The target was an ArsR-type helix-turn-helix domain protein from Spirochaetales. The site was a largely helical surface with an adjoining strand and loops, and the binder was a 112-residue nanobody (VHH). All structures and binding effects described here were predicted by computation, and none was measured in a laboratory.

Target sequence: MEIDFAKGSLILKAIADPTRICIVHILSCDEMCVCDLQEYFKLTQPTLSHHLGQLKAVGVVTSRREGKWMYYSINRDVVKFLTGFLDSVFLPGSECLCRTLETFGTGKETSC

Starting nanobody, numbered sequentially rather than by an antibody scheme: EVQLVESGGGLVQAGGSLRLSCVASGITLADNMNAWYRQPPGNERDWVATIDDGVTIYADSVKGRFTVSRDNAKNTLYLQMNSLEPEDTATYYCWDSDDQIWGQGTLVTVSS

In silico complex, binder last:
């Protein structure tokens, strides 16, 4: 019920980059190793790995080792959280902050 | 030289608590995103918690039990672990977004 502004904000900051949001899009189709993912970008492998690290640090992507290869995939639970978060922010119900203005108080007392 | 040194691990009974520390030198933690990871025996390194500009997020398996914090004056990242379970047994590592270096880690063993 309550909107987790802190968690949603941190995840949004991590994907608010043209390269990282494209990585998220590609990984939503299939899991991939860095070498295969690199074919979609004009980036060095260390630069691409840095972007993946930032996505991992907020849980948007996960990794697993299969043999000698490291594969990256989208964390579907985090994606589900984020879509629900955006719905809650943009499509508020009766419990939104604007409904508390009926008490003639400042909206700041029901702060984020 | 950039260095991250984890400490505070040990053997603890289920239900117990530990506080892990990560002291950084050569970088300023407050400028970056910081995270804790853990590697259970025989498994891959998993994300645990992240802090950036005072905003924190947690993996579902530790939410409500673990708290990440940072002391900027001491350039130190902390992980307070409460209500420990045997499944929390792992080597814990700290991470900084700019360096991609890992320390040796600190082992936490939770006995039943």

In the starting model, the binder's CDR2 lay against target A6, K7, L10 and K13. A second helical stretch of the target, around G53, A57 and V58, met all three CDRs and framework W47, while binder E44 reached target R64 and R65. Each trial edited the incumbent, the best design up to that point.

Trial 1 was V55->A in CDR2, where the valine rested against target A6 and L10. V55->A vs. the incumbent in predicted binding: about a tie. Alanine touched the same residues, and binder W47 picked up contact with target K56. Valine's extra methyl groups apparently contributed little. The starting design stayed.

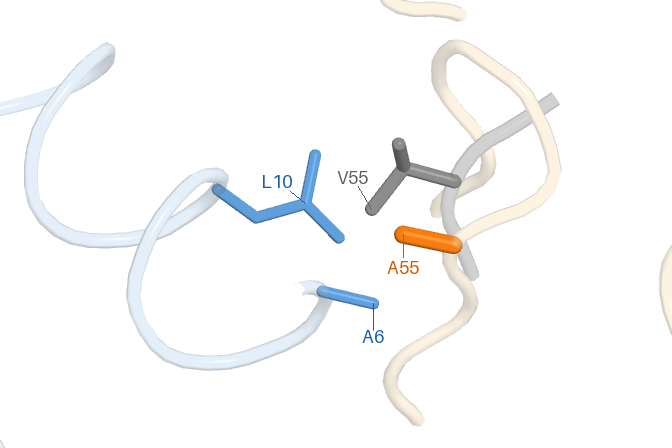
Binder edit V55->A beside target A6 and L10, with the old side chain gray, the new one orange and target residues blue. Dashes in these pictures mark polar contacts in a single prediction; the discussion ignores those that don't recur across predictions.

Trial 2 was T50->Q/S97->D. T50 in CDR2 hydrogen-bonded to the backbone of target A57, and S97 in CDR3 grazed target H50. With this pair, the binder was predicted to hold the target more loosely. No reliable bound arrangement emerged, so there were no new contacts to read and neither edit could be singled out. Both were dropped.

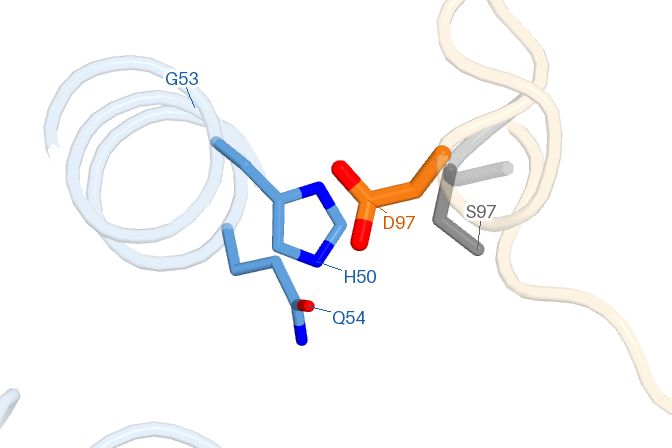
S97->D near target H50, G53 and Q54, with the variant laid onto the earlier design's pose.

Trial 3 was T50->N alone, again replacing the threonine bonded to the backbone of target A57. Given this edit, the variant was expected to fall short of the incumbent in binding. It could not be placed with confidence and was set aside. Asparagine can also donate a hydrogen bond, so threonine's short reach and shape probably mattered beyond its polarity.

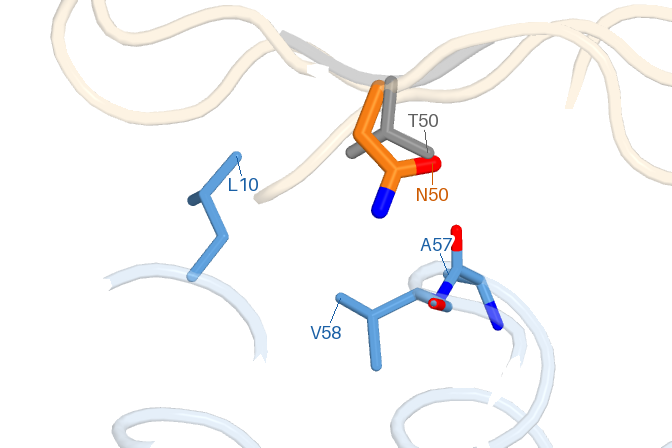
T50->N with target L10, A57 and V58.

Trial 4 was W95->Y in CDR3, where the tryptophan lay against target G53 and A57. W95->Y vs. the incumbent in modelled binding: advantage to the variant. Tyrosine kept those contacts, added target K56 and hydrogen-bonded to the backbone of target G53. Elsewhere, binder Y37 bonded to the backbone of target K56, and target K7 gained a hydrogen bond with the binder's Y58 backbone and a salt bridge with binder D60. Binder W47 lost its contacts with target A57, and binder E44 no longer leaned on target R65. The smaller ring may have let the whole nanobody settle differently against the helix. Y95 was carried forward.

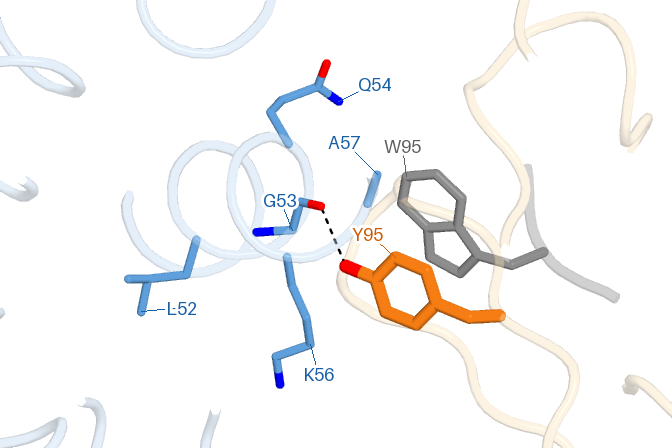
W95->Y with target L52, G53, Q54, K56 and A57.

Trial 5 was M33->G/Y95->F. M33 in CDR1 touched target Q54 and A57, while Y95 covered target G53, K56 and A57 and bonded to the G53 backbone. With these edits, the binder was predicted to bind about as well as the incumbent. Glycine only brushed target A57, and phenylalanine kept the ring contacts without the hydrogen bond. Neither the methionine nor the hydroxyl seemed essential, though opposing effects could have cancelled. The incumbent stayed.

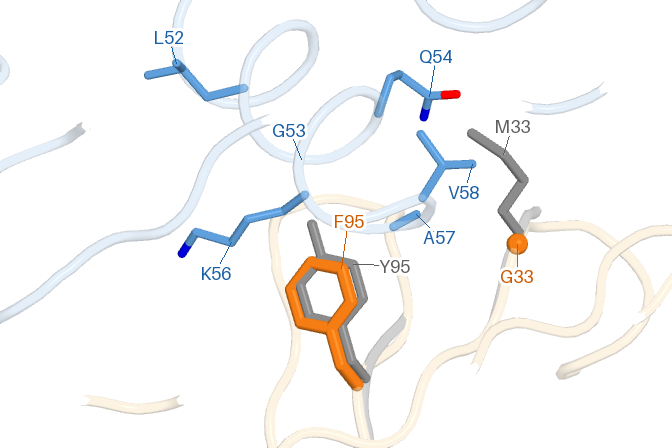
M33->G/Y95->F with target residues including G53, Q54, K56 and A57.

Trial 6 was D52->G in CDR2. The aspartate sat against target L10 and formed a salt bridge with target K13. Given D52->G, the variant was expected to surpass the incumbent in binding. Glycine hardly reached target L10, but binder M33 and V55 now closed on that leucine, and binder D53 took up the bridge to target K13. Binder M33 lost contact with target Q54, and binder Y95 lost its packing against target G53. Removing a carboxylate from beside a leucine plausibly made room for better nonpolar contact. G52 was kept.

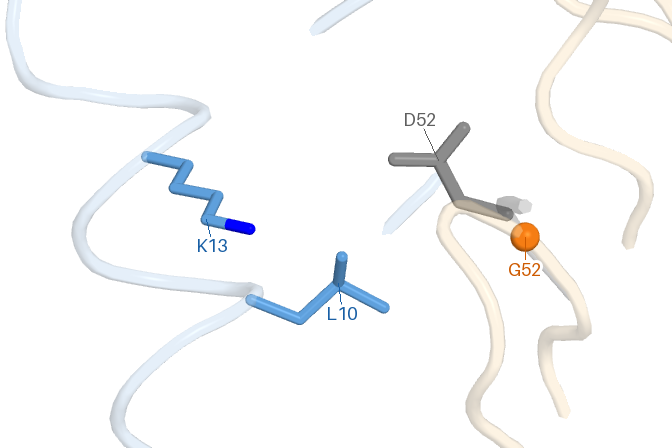
D52->G with target L10 and K13.

Trial 7 was A35->S in CDR1, where the alanine only just reached target A57. A35->S vs. the incumbent in computed binding: a large advantage to the incumbent. Serine hydrogen-bonded to the backbone of target A57, binder M33 met target V58 and binder E44 paired with target R64, while binder Q100 left target L52. These contacts did not explain the loss, although burying a hydroxyl may have cost more than its bond returned. A35 stayed.

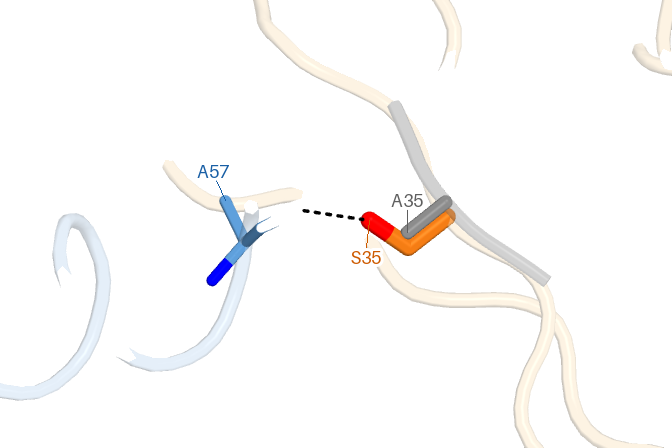
A35->S beside target A57.

Trial 8 was T50->M, exchanging the hydroxyl that bonded to the backbone of target A57 for a long nonpolar chain. With this edit, the binder was predicted to hold the target far more loosely. The model gave no dependable complex. Glutamine, asparagine and methionine are all larger than threonine, which suggested that space here was limited. T50 was retained.

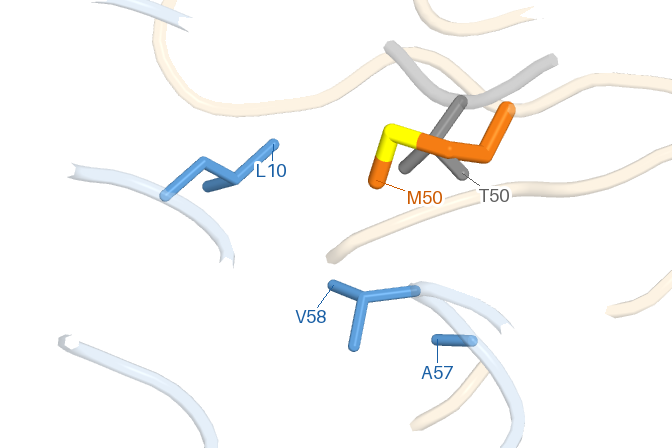
T50->M with target L10, A57 and V58.

Trial 9 was Y58->L in CDR2, at a residue that hydrogen-bonded to target K7 through its own backbone. Given Y58->L, the variant was expected to fall far short of the incumbent in binding. The backbone bond survived, so the contacts offered no explanation. The ring may have supported the shape of CDR2 within the nanobody. The edit was discarded.

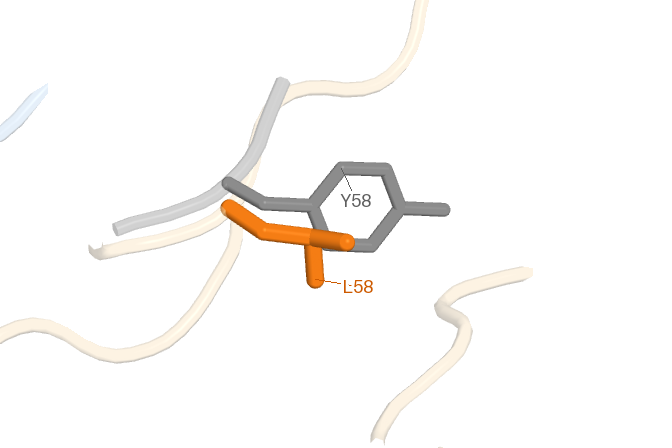
Y58->L, with no target residue close enough to be drawn.

Trial 10 was I57->W in CDR2, where the isoleucine nestled among target A6, K7, L10 and V58. I57->W vs. the incumbent in predicted binding: advantage to the incumbent, by a wide margin. The variant's position on the target was uncertain. An indole was probably too bulky for this junction of two helices, and I57 stayed.

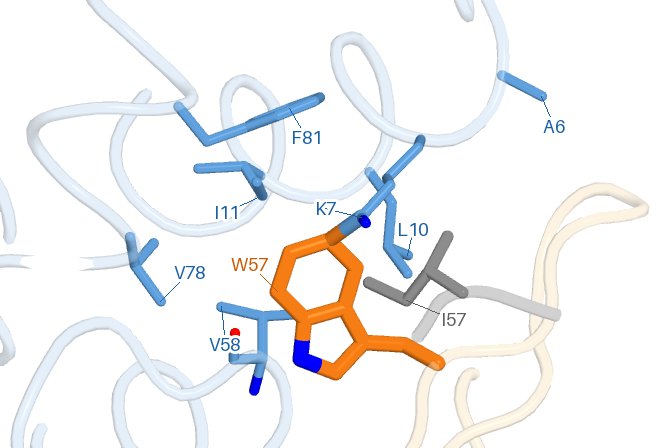
I57->W with target A6, K7, L10, I11, V58, V78 and F81.

Trial 11 was Y95->I/Q100->L, both in CDR3. Y95 bonded to the backbone of target G53 and lay on target K56 and A57. Q100 hydrogen-bonded to target S49, K56 and Y72 and touched target L52 and G53. With this pair, the binder was predicted to bind much more weakly. No trustworthy arrangement was found. Aliphatic side chains could supply neither a flat ring nor those hydrogen bonds, but each edit's share of the loss was unknown. Neither was kept.

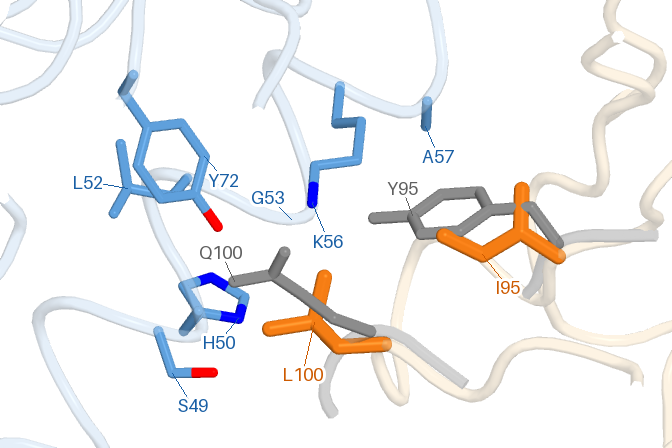
Y95->I/Q100->L near target S49, G53, K56, A57 and Y72, with the variant laid onto the earlier design's pose.

Trial 12 was D53->Y in CDR2, replacing the aspartate paired with target K13. Given D53->Y, the variant was expected to trail far behind the incumbent in binding. Tyrosine lay against target L10 and K13, and binder M33 regained target Q54, but the salt bridge was gone. With binder position 52 already a glycine, this acid was probably needed to balance the lysine. D53 stayed.

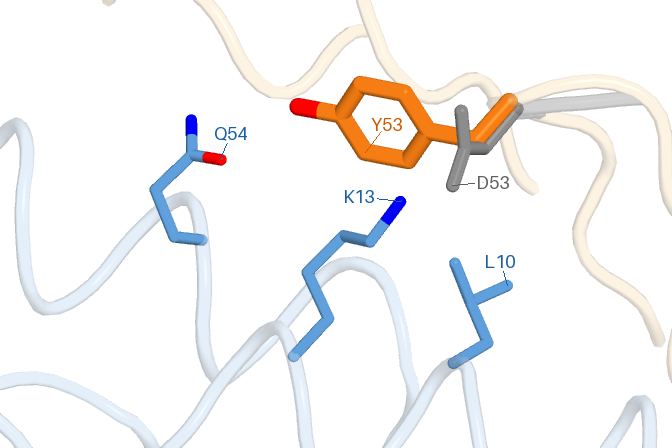
D53->Y with target L10, K13 and Q54.

Trial 13 was D53->G/Q100->T, changing both the partner of target K13 and the glutamine bonded to target S49, K56 and Y72. The pair vs. the incumbent in modelled binding: a large advantage to the incumbent. The complex was too uncertain to interpret. Loss of the acid would fit trial 12, though threonine's shorter reach might also have contributed. Both edits were dropped.

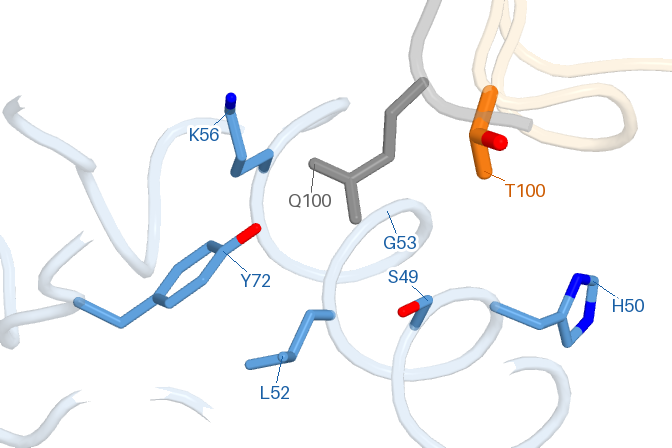
Q100->T with target S49, H50, L52, G53, K56 and Y72.

Trial 14 was Y95->W, restoring the starting residue where tyrosine touched target K56 and A57 and bonded to the backbone of target G53. With this reversal, the binder was predicted to hold the target far more loosely. It could not be positioned reliably. The result agreed with trial 4, now with binder G52 present, and again suggested that the larger ring fitted poorly. Y95 remained.

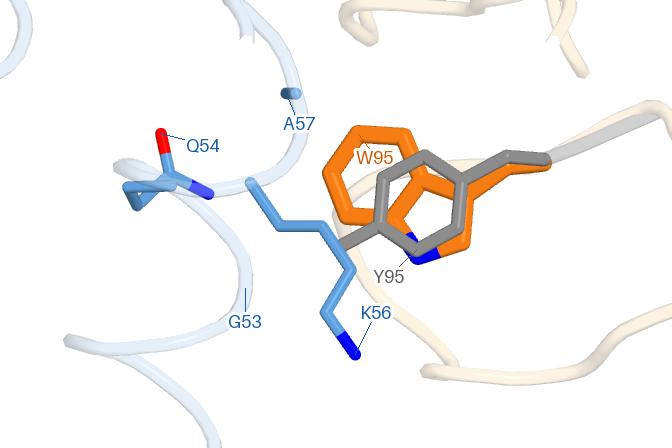
Y95->W near target G53, Q54, K56 and A57, with the variant laid onto the earlier design's pose.

Trial 15 was V55->L/Q100->D. V55 rested on target A6 and L10, while Q100 bonded to target S49, K56 and Y72 and touched target L52 and G53. Given these edits, the variant was expected to surpass the incumbent in binding. Leucine kept valine's partners, and aspartate traded the glutamine's network for a salt bridge with target K56. Binder Y95 lost its bond to target G53, binder M33 left target A57, and binder W102 left target K56. The charge pair, fuller nonpolar contact or both may have outweighed those losses, but neither edit was tested alone. Both were carried forward.

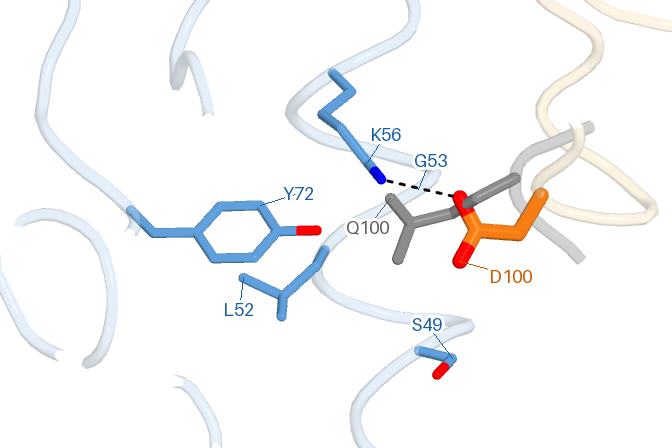
Q100->D with target S49, L52, G53, K56 and Y72.

Trial 16 was G52->I/I57->A in CDR2. G52 skimmed target L10, and I57 sat among target A6, K7, L10 and V58. The pair vs. the incumbent in computed binding: strongly in favor of the incumbent. No convincing complex resulted. Isoleucine may have crowded target L10, or alanine may have left a hollow between the helices. Neither edit was adopted.

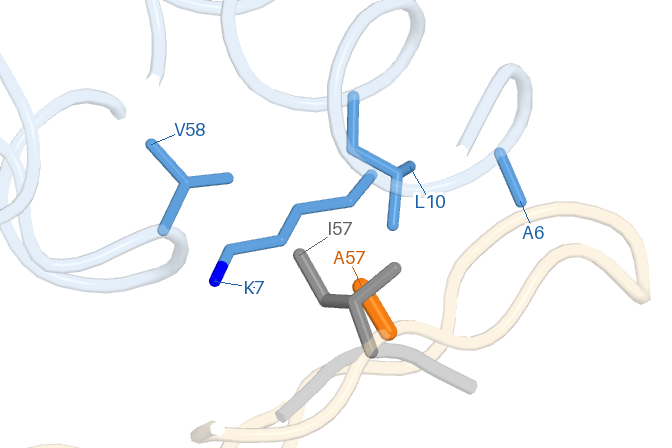
I57->A with target A6, K7, L10 and V58.

The best design overall came from trial 15 and carried D52->G/V55->L/W95->Y/Q100->D. It was predicted to bind far better than the starting nanobody, with moderate confidence in the modelled interface.

Final sequence: EVQLVESGGGLVQAGGSLRLSCVASGITLADNMNAWYRQPPGNERDWVATIGDGLTIYADSVKGRFTVSRDNAKNTLYLQMNSLEPEDTATYYCYDSDDDIWGQGTLVTVSS

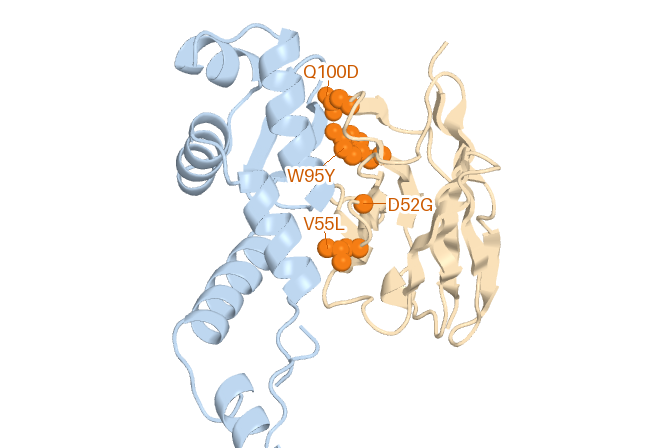
The whole final complex, with the target pale blue, the binder pale orange and side chains that differ from the start as orange spheres.

Taken together, the predictions favored aliphatic cover for the target patch of A6, L10 and V58. On the binder, that meant isoleucine at 57, glycine at 52 and a nonpolar residue at the more tolerant position 55. Around target K56 and A57, they favored threonine at binder position 50 for its backbone hydrogen bond, alanine at 35 and a single aromatic ring at 95. Binder Y58 was also worth keeping, and framework Y37 and W47 contacted the target but were never varied.

The favored design also matched the target's basic residues with acids: binder D53 with target K13, binder D100 with target K56, binder D60 with target K7 and binder E44 with target R64. Only D53 was supported by a single-edit comparison. The predictions argued against larger residues at binder position 50, tryptophan at 57 or 95, serine at 35, leucine at 58 and loss of the charge at 53. Side-chain size and well-placed charge appeared to be better guides than added hydrogen bonds alone.